Interviewer: What chemical problem does this site pose?

Designer: The target, a bacterial cupin domain-containing protein, presents strands and loops where nonpolar side chains lie among threonines, acids and backbone groups. A binder must cover the greasy parts without stranding polar atoms away from water. All structures and binding outcomes here are computed, not measured.

Interviewer: The target sequence is: MKILAEAAQETPVVTPEGAERRVLSYGPGLMLVEFTFKPGIVAPMHSHPHEQVGYIVSGALELTMDGHGTTRLGAGGSYYVPPGTMHGVTILEPTVLVDAFTPVRDDFLG

The starting minibinder, 94 residues long, is: SNAKNPKGKTLAEQEREERQAIRYLKRYIRSMKVYLALVRAPDVSPGMMREYKDNARYVLALAKRALKEHPDSKEVRRLFKEFLPLARKTLAVQ

Structure prediction before any mutation:
Amino acid sequence: MKILAEAAQETPVVTPEGAERRVLSYGPGLMLVEFTFKPGIVAPMHSHPHEQVGYIVSGALELTMDGHGTTRLGAGGSYYVPPGTMHGVTILEPTVLVDAFTPVRDDFLG
Amino acid sequence: SNAKNPKGKTLAEQEREERQAIRYLKRYIRSMKVYLALVRAPDVSPGMMREYKDNARYVLALAKRALKEHPDSKEVRRLFKEFLPLARKTLAVQ
């Protein structure tokens, strides 16, 4: 677990689609992750068993979620992804967002 | 025209649903192009390869559903014809 984290002190992992991922604080059942994106990045439609809520700190994206269509979200926008739901995003502007996952994304822990 | 079809939907509702399916299919094409690049990356791990292919199979199922629900749409058929080779190439990578 990691009780405290500062994004500026975390070394990012570059995802295969080109985002920067920083795992922040986490315990056994919750993980907070910051993602930063250049415009034009596509996180392709994917799913995972984890519940996910997200919050856009800055920027803009289009979120597509199976059963819920496509929505444009900017700063202050939030989304909930139920377990197993196919979802993807296209990044429209330089974007910073945070996602919380339950349970912990063990695949993000190197 | 708002004339209803046998399923109780107006023409306007049917056209709206078709436009929705077109938007979904365009997203599926973009997603599959990304998956094709990911499975071809020289450093892809076997675990990531399996994950990408599992997601690609799900996207294929979603695209097939869009076609099944709009079989007479020229644009849905056109987009599916563009989509299917991408999906087949992605799933064929060893």
């Amino acid at each position: 677990m990691k009780i405290l984290a500062e994004a500026a002190q975390e070394t990012p992992v570059v995802t295969p689609e080109g985002a920067e991922r920083r795992v922040l604080s986490y315990g056994p059942g919750l993980m907070l992750v910051e993602f930063t994106f250049k415009p034009g990045i596509v996180a392709p439609m994917h799913s995972h068993p984890h519940e996910q809520v997200g919050y856009i700190v800055s920027g803009a994206l289009e979120l597509t979620m199976d059963g819920h269509g496509t929505t444009r979200l900017g700063a202050g926008g939030s989304y909930y992804v139920p377990p197993g739901t196919m979802h993807g995003v296209t990044i429209l502007e330089p974007t910073v967002l945070v996602d919380a996952f339950t349970p912990v994304r063990d695949d993000f822990l190197g | 025209s708002n004339a209803k079809n046998p399923k109780g939907k107006t023409l306007a509702e049917q056209e709206r649903e078709e436009r929705q399916a077109i938007r979904y299919l365009k997203r599926y094409i973009r997603s599959m192009k990304v998956y094709l690049a990911l499975v071809r990356a020289p450093d892809v791990s076997p675990g990531m390869m399996r994950e990408y292919k599992d997601n690609a199979r799900y996207v294929l199922a979603l695209a097939k559903r869009a076609l099944k629900e709009h079989p007479d749409s020229k644009e849905v058929r056109r987009l599916f014809k563009e989509f299917l080779p991408l999906a087949r190439k992605t799933l064929a990578v060893q």

What's the binding outcome of the binder mutation R30K?

Designer: A predicted improvement. Both side chains, on helix 1, only graze target V42 and T90, so the contacts don't explain it. This mutant becomes the parent, the best design so far, on which mutations are made and judged.

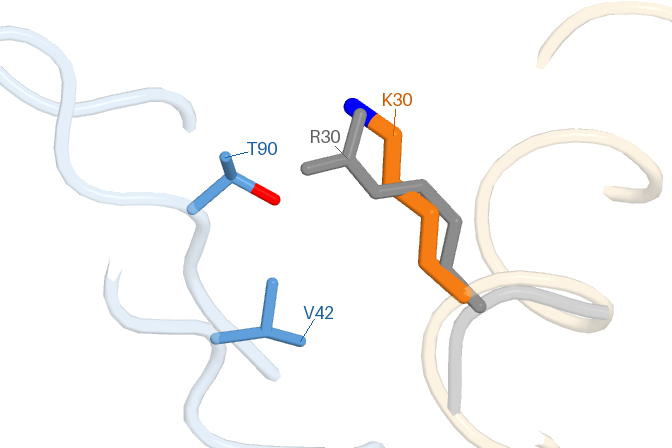
R30K, with the old side chain gray, the new one orange, and target V42 and T90 blue. Here and below, any dashes link polar atoms that lie close in one sampled model; the text counts only contacts that most of the models share.

Interviewer: Your verdict on N55D: help, hindrance or neither?

Designer: A predicted hindrance. Either residue, on helix 2, rests against target H46. Aspartate adds a charge that may be costly to shield from water.

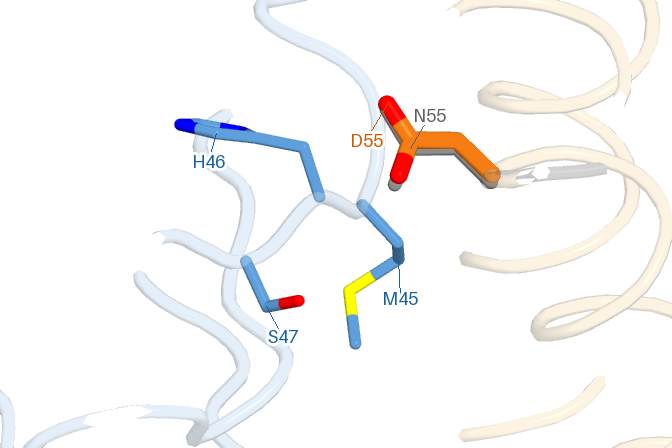
N55D with target M45, H46 and S47.

Interviewer: Does R27G with L38D improve binding?

Designer: No, predicted binding is far worse. In the parent's first helix, R27 forms a salt bridge with target E62 and a hydrogen bond with T64, while L38 covers target P16. The mutant cannot be placed reliably. Glycine may loosen the helix, and aspartate may suit proline poorly.

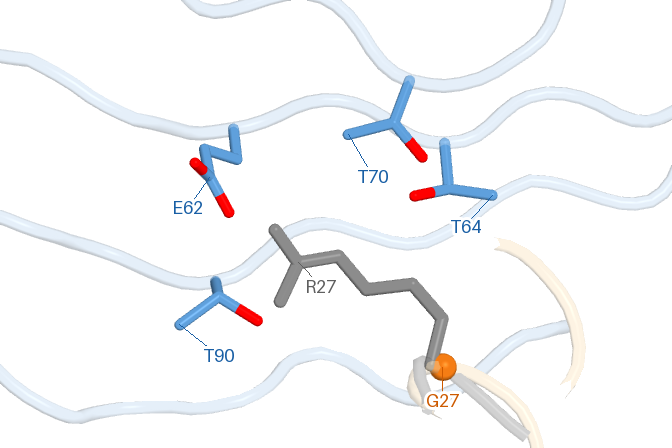
R27G laid onto the parent's pose, with target E62, T64, T70 and T90.

Interviewer: What comes of L38W?

Designer: A reduction in predicted binding. Leucine touches target P16, and tryptophan also reaches E17 and P44. Wider contact need not mean better fit, and the ring may be too bulky.

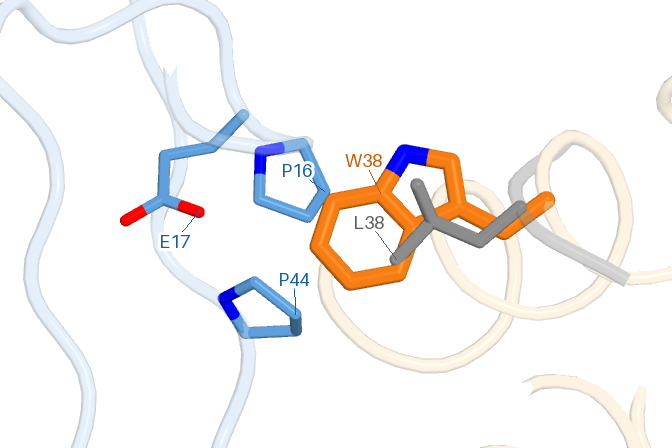
L38W with target P16, E17 and P44.

Interviewer: Does R65A help, hinder or neither?

Designer: It hinders, in the model. R65 on helix 2 pairs with target D66, whereas alanine makes no lasting contact. The cost could reflect lost bulk rather than charge alone.

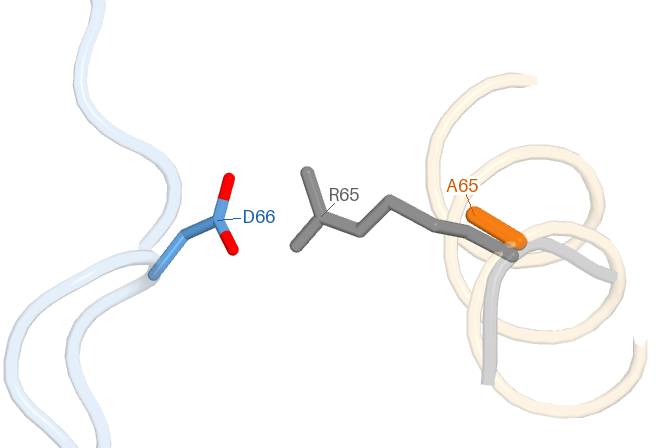
R65A with target D66.

Interviewer: Does S31M make it bind better?

Designer: No, computed binding is far worse, with no dependable placement. S31 on helix 1 nestles against target P44 and M45, hydrogen-bonding to the latter's backbone. Methionine's side chain cannot make that bond and probably lacks room.

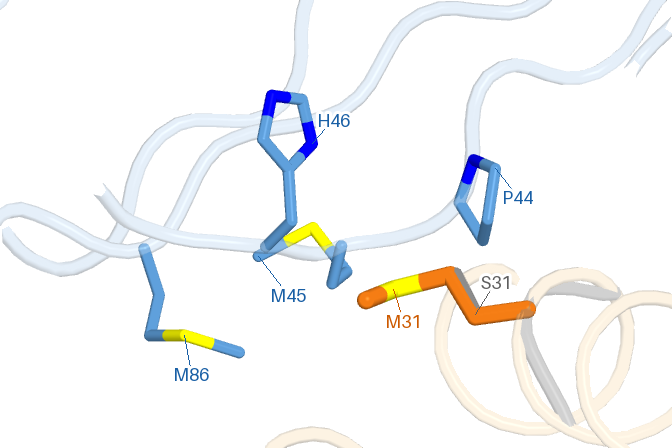
S31M laid onto the parent's pose, with target P44, M45, H46 and M86.

Interviewer: What's the outcome of Y24F with L38K?

Designer: A large predicted reduction, leaving the pose uncertain. Y24 on helix 1 lies against target T64 and G69 and hydrogen-bonds to the backbone of M65, G67, H68 and G69. Phenylalanine lacks that hydroxyl, while lysine puts charge where leucine meets target P16. Either could be responsible.

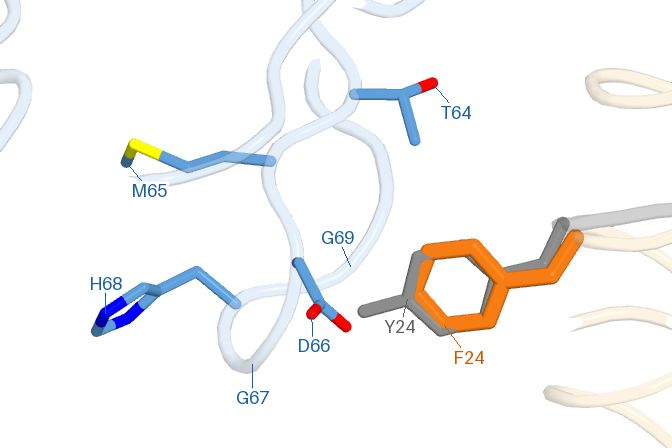
Y24F with target T64 through G69.

Interviewer: Your verdict on Y52L with R65E?

Designer: A major predicted hindrance. These helix 2 positions lose a faint touch on target P16 and the bridge to target D66, which glutamate may repel. Binder Y58 and V59 gain contacts while Y28, N55 and L62 lose theirs, suggesting a shifted interface. Neither mutation can be singled out.

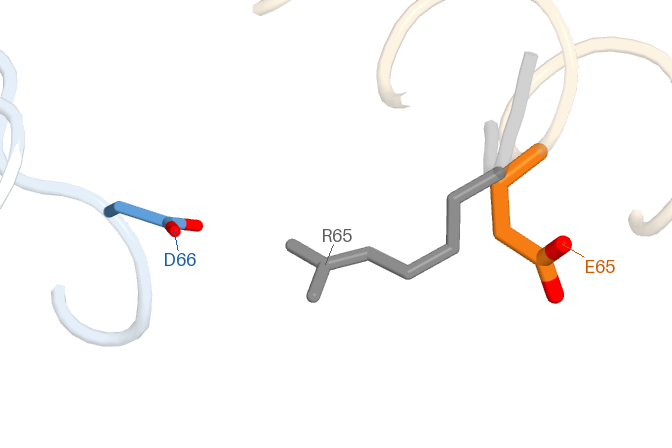
R65E with target D66.

Interviewer: Does V59E strengthen binding?

Designer: No, predicted binding drops sharply. Valine on helix 2 just brushes target M45 and M86. Glutamate presses against that M45, probably burying charge in a greasy spot, and binder R27 loses its hydrogen bond to target T64.

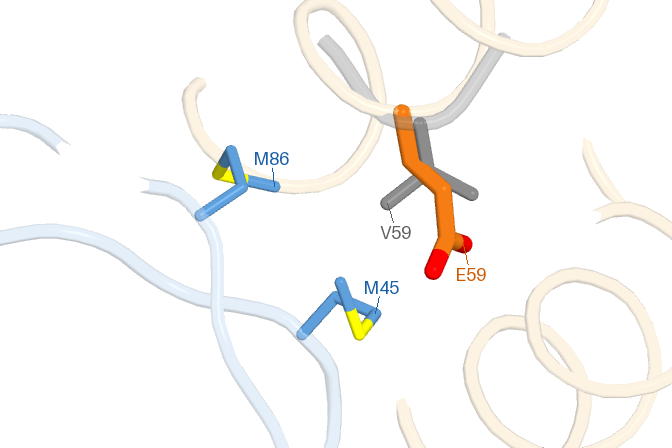
V59E with target M45 and M86.

Interviewer: What does Y35M do to binding?

Designer: It greatly reduces it in the model, and no convincing pose emerges. Y35 on helix 1 leans on target P44 and hydrogen-bonds to the M45 backbone. Methionine offers neither ring nor hydroxyl, which plausibly explains the loss.

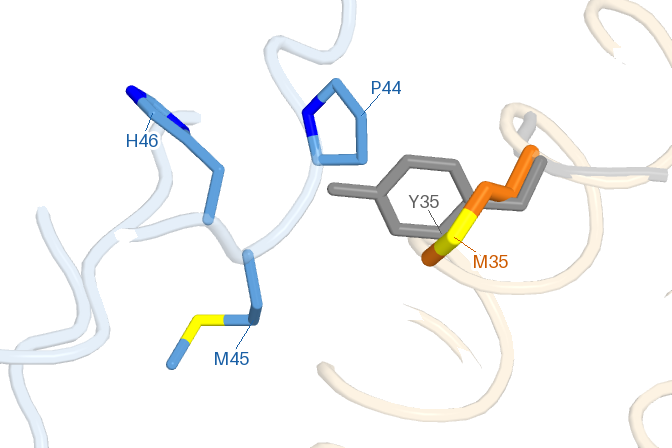
Y35M laid onto the parent's pose, with target P44, M45 and H46.

Interviewer: Is Y24T with L38I a help, a hindrance or neither?

Designer: Neither, by prediction, so the parent stays. Threonine trades tyrosine's contacts for a hydrogen bond to target T70, and isoleucine still covers target P16. Binder Q20, K30 and V59 gain contacts, while R27 loses a hydrogen bond and L62 its packing. The changes may cancel.

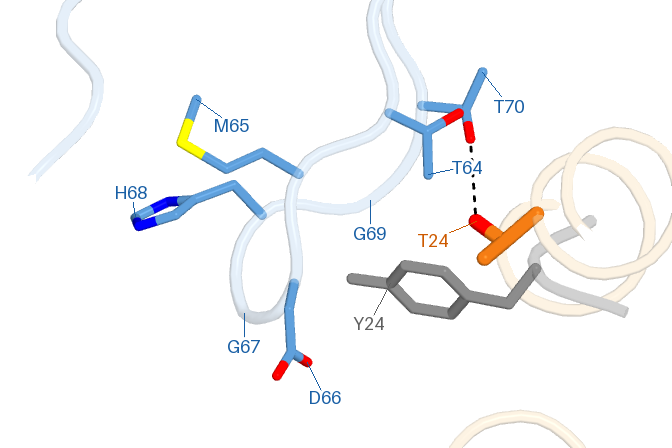
Y24T with target T64 through T70.

Interviewer: Does Q20M improve binding?

Designer: No, it is predicted to bind worse. Glutamine on helix 1 only skims target G69, and methionine finds no steady partner. Such sparse contacts leave the loss unexplained.

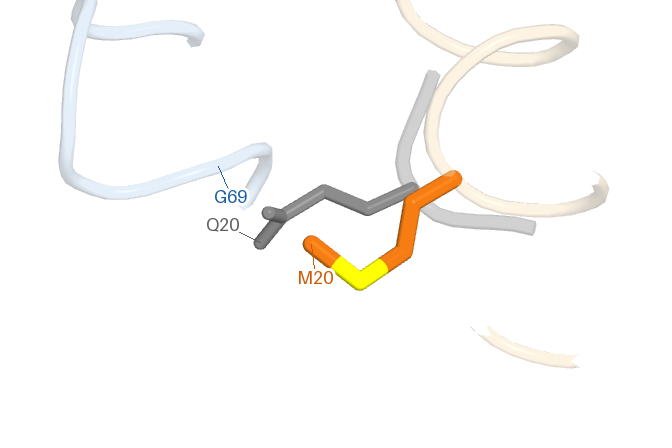
Q20M with target G69.

Interviewer: What's the binding outcome of R27N?

Designer: A large predicted improvement. Asparagine gives up arginine's salt bridge to target E62 and hydrogen bond to T64, but stays against that threonine and adds target M45. A more compact residue may settle better here. This mutant, retaining K30, becomes the parent.

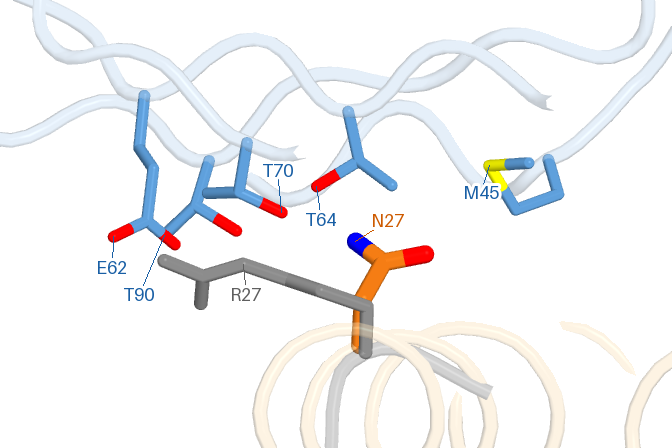
R27N with target M45, E62, T64, T70 and T90.

Interviewer: Your verdict on Y24V with N27M?

Designer: A predicted help, and both carry forward. Methionine keeps target M45 and T64 and adds V42, G88 and V89. Valine retains target T64 and G69 but loses D66 and tyrosine's backbone bonds. Binder Q20 now bonds to target T70's backbone, and binder L62 meets target D66. Broader nonpolar packing may explain the gain, though neither mutation is isolated.

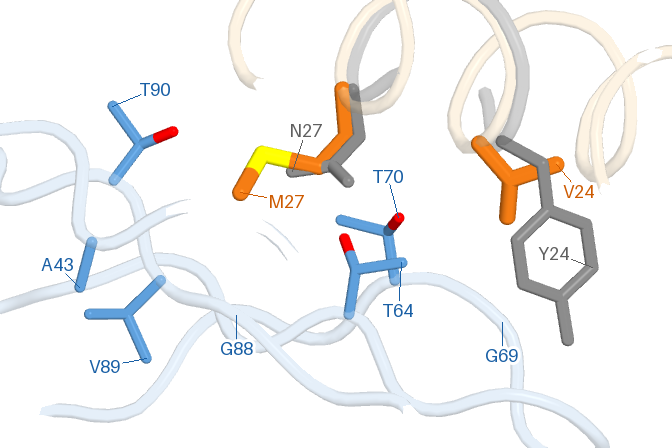
Y24V and N27M with target A43, T64, G69, T70, G88, V89 and T90.

Interviewer: Does R23Q make it bind better?

Designer: No, modelled binding stays about the same. Either residue on helix 1 lies against target T70, so the charge seems dispensable. Binder Q20 loses its backbone bond, and the parent stays.

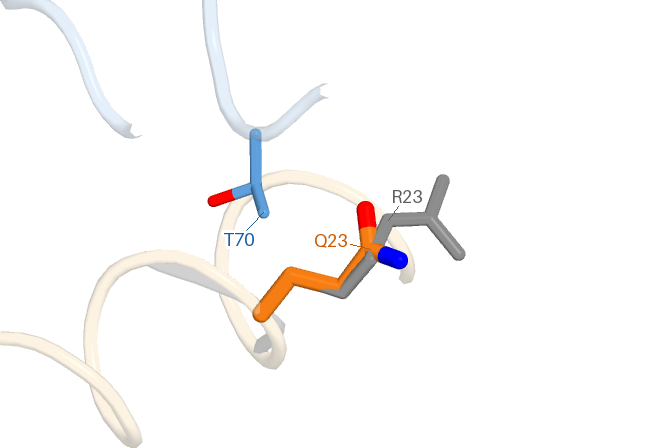
R23Q with target T70.

Interviewer: What comes of L38Q with R65Y?

Designer: A large reduction in expected binding. Glutamine replaces leucine's packing against target P16 with a backbone hydrogen bond, and tyrosine loses the bridge to target D66. Lost nonpolar cover may matter, but this pair cannot apportion blame.

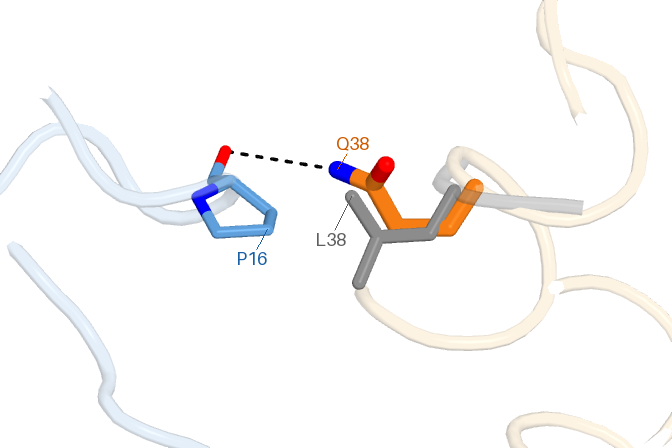
L38Q with target P16.

Interviewer: R65F: help, hindrance or neither?

Designer: Neither, really, in the prediction, so arginine stays. Phenylalanine has no stable target contact, so the bridge to target D66 appears unnecessary in this parent. Contacts don't explain why alanine fares worse in the earlier one.

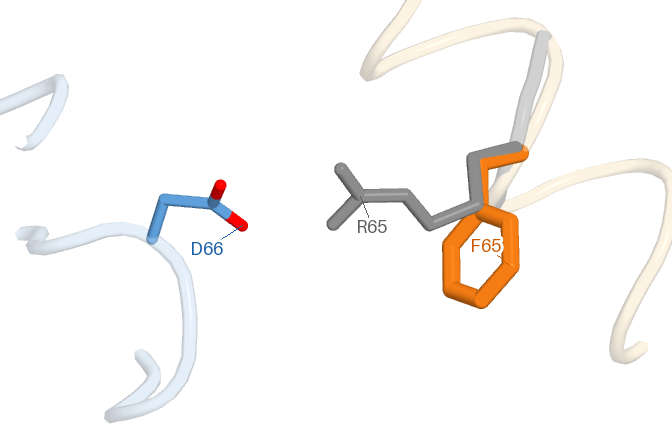
R65F with target D66.

Interviewer: Does V59I improve binding?

Designer: No, predicted binding is about level, and valine stays. Both residues sit against target M45, apparently offering similar nonpolar cover.

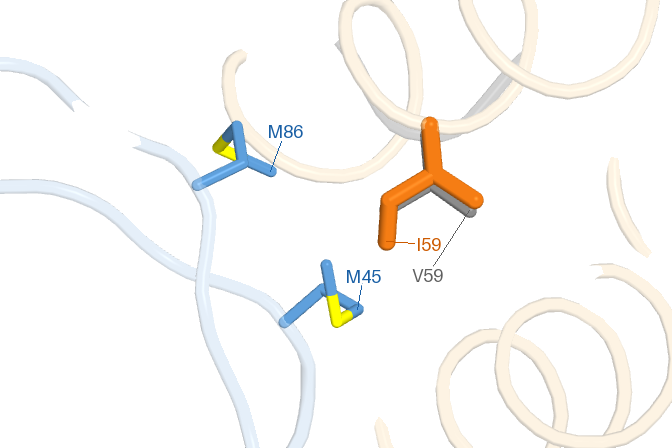
V59I with target M45 and M86.

Interviewer: Which design ranks best overall?

Designer: The one carrying Y24V, R27M and R30K relative to the start. It is predicted to bind far better than the start, with a confidently modelled interface.

Its sequence is: SNAKNPKGKTLAEQEREERQAIRVLKMYIKSMKVYLALVRAPDVSPGMMREYKDNARYVLALAKRALKEHPDSKEVRRLFKEFLPLARKTLAVQ

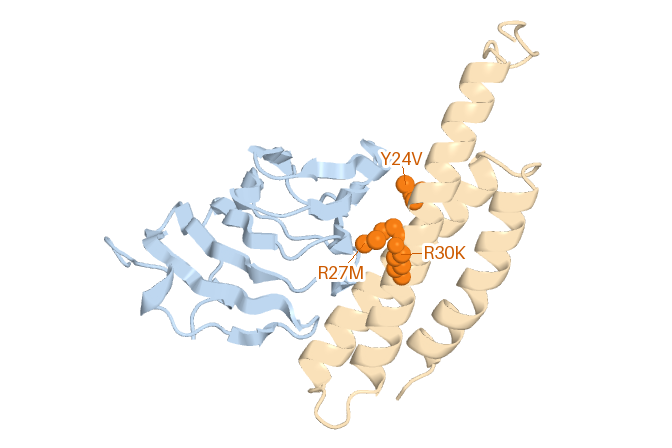
The final complex, target pale blue and binder pale orange, with side chains that differ from the start as orange spheres.

Interviewer: What does this target want from a binder?

Designer: The predictions favor close nonpolar packing with hydrogen bonds to the target's backbone. Helix 1 carries most of it. Binder position 27 does better with asparagine than arginine, and better again with methionine alongside V24, covering the target's strands and M45. Small S31 and aromatic Y35 on the binder both bond to target M45's backbone, while a medium aliphatic residue at 38 suits target P16. Lysine is preferred to arginine at 30, and glutamine to methionine at 20.

On helix 2, they favor neutral N55 against target H46, valine or isoleucine at 59 against target M45, and arginine or phenylalanine at 65. Binder Y28, V34, Y58 and L62 add packing, though no mutant tests them.

They argue against acids at binder positions 55 and 59, methionine at 31 or 35, tryptophan at 38 and alanine at 65. Polar or charged residues at 38 also look unfavorable, though that evidence comes only from paired mutations.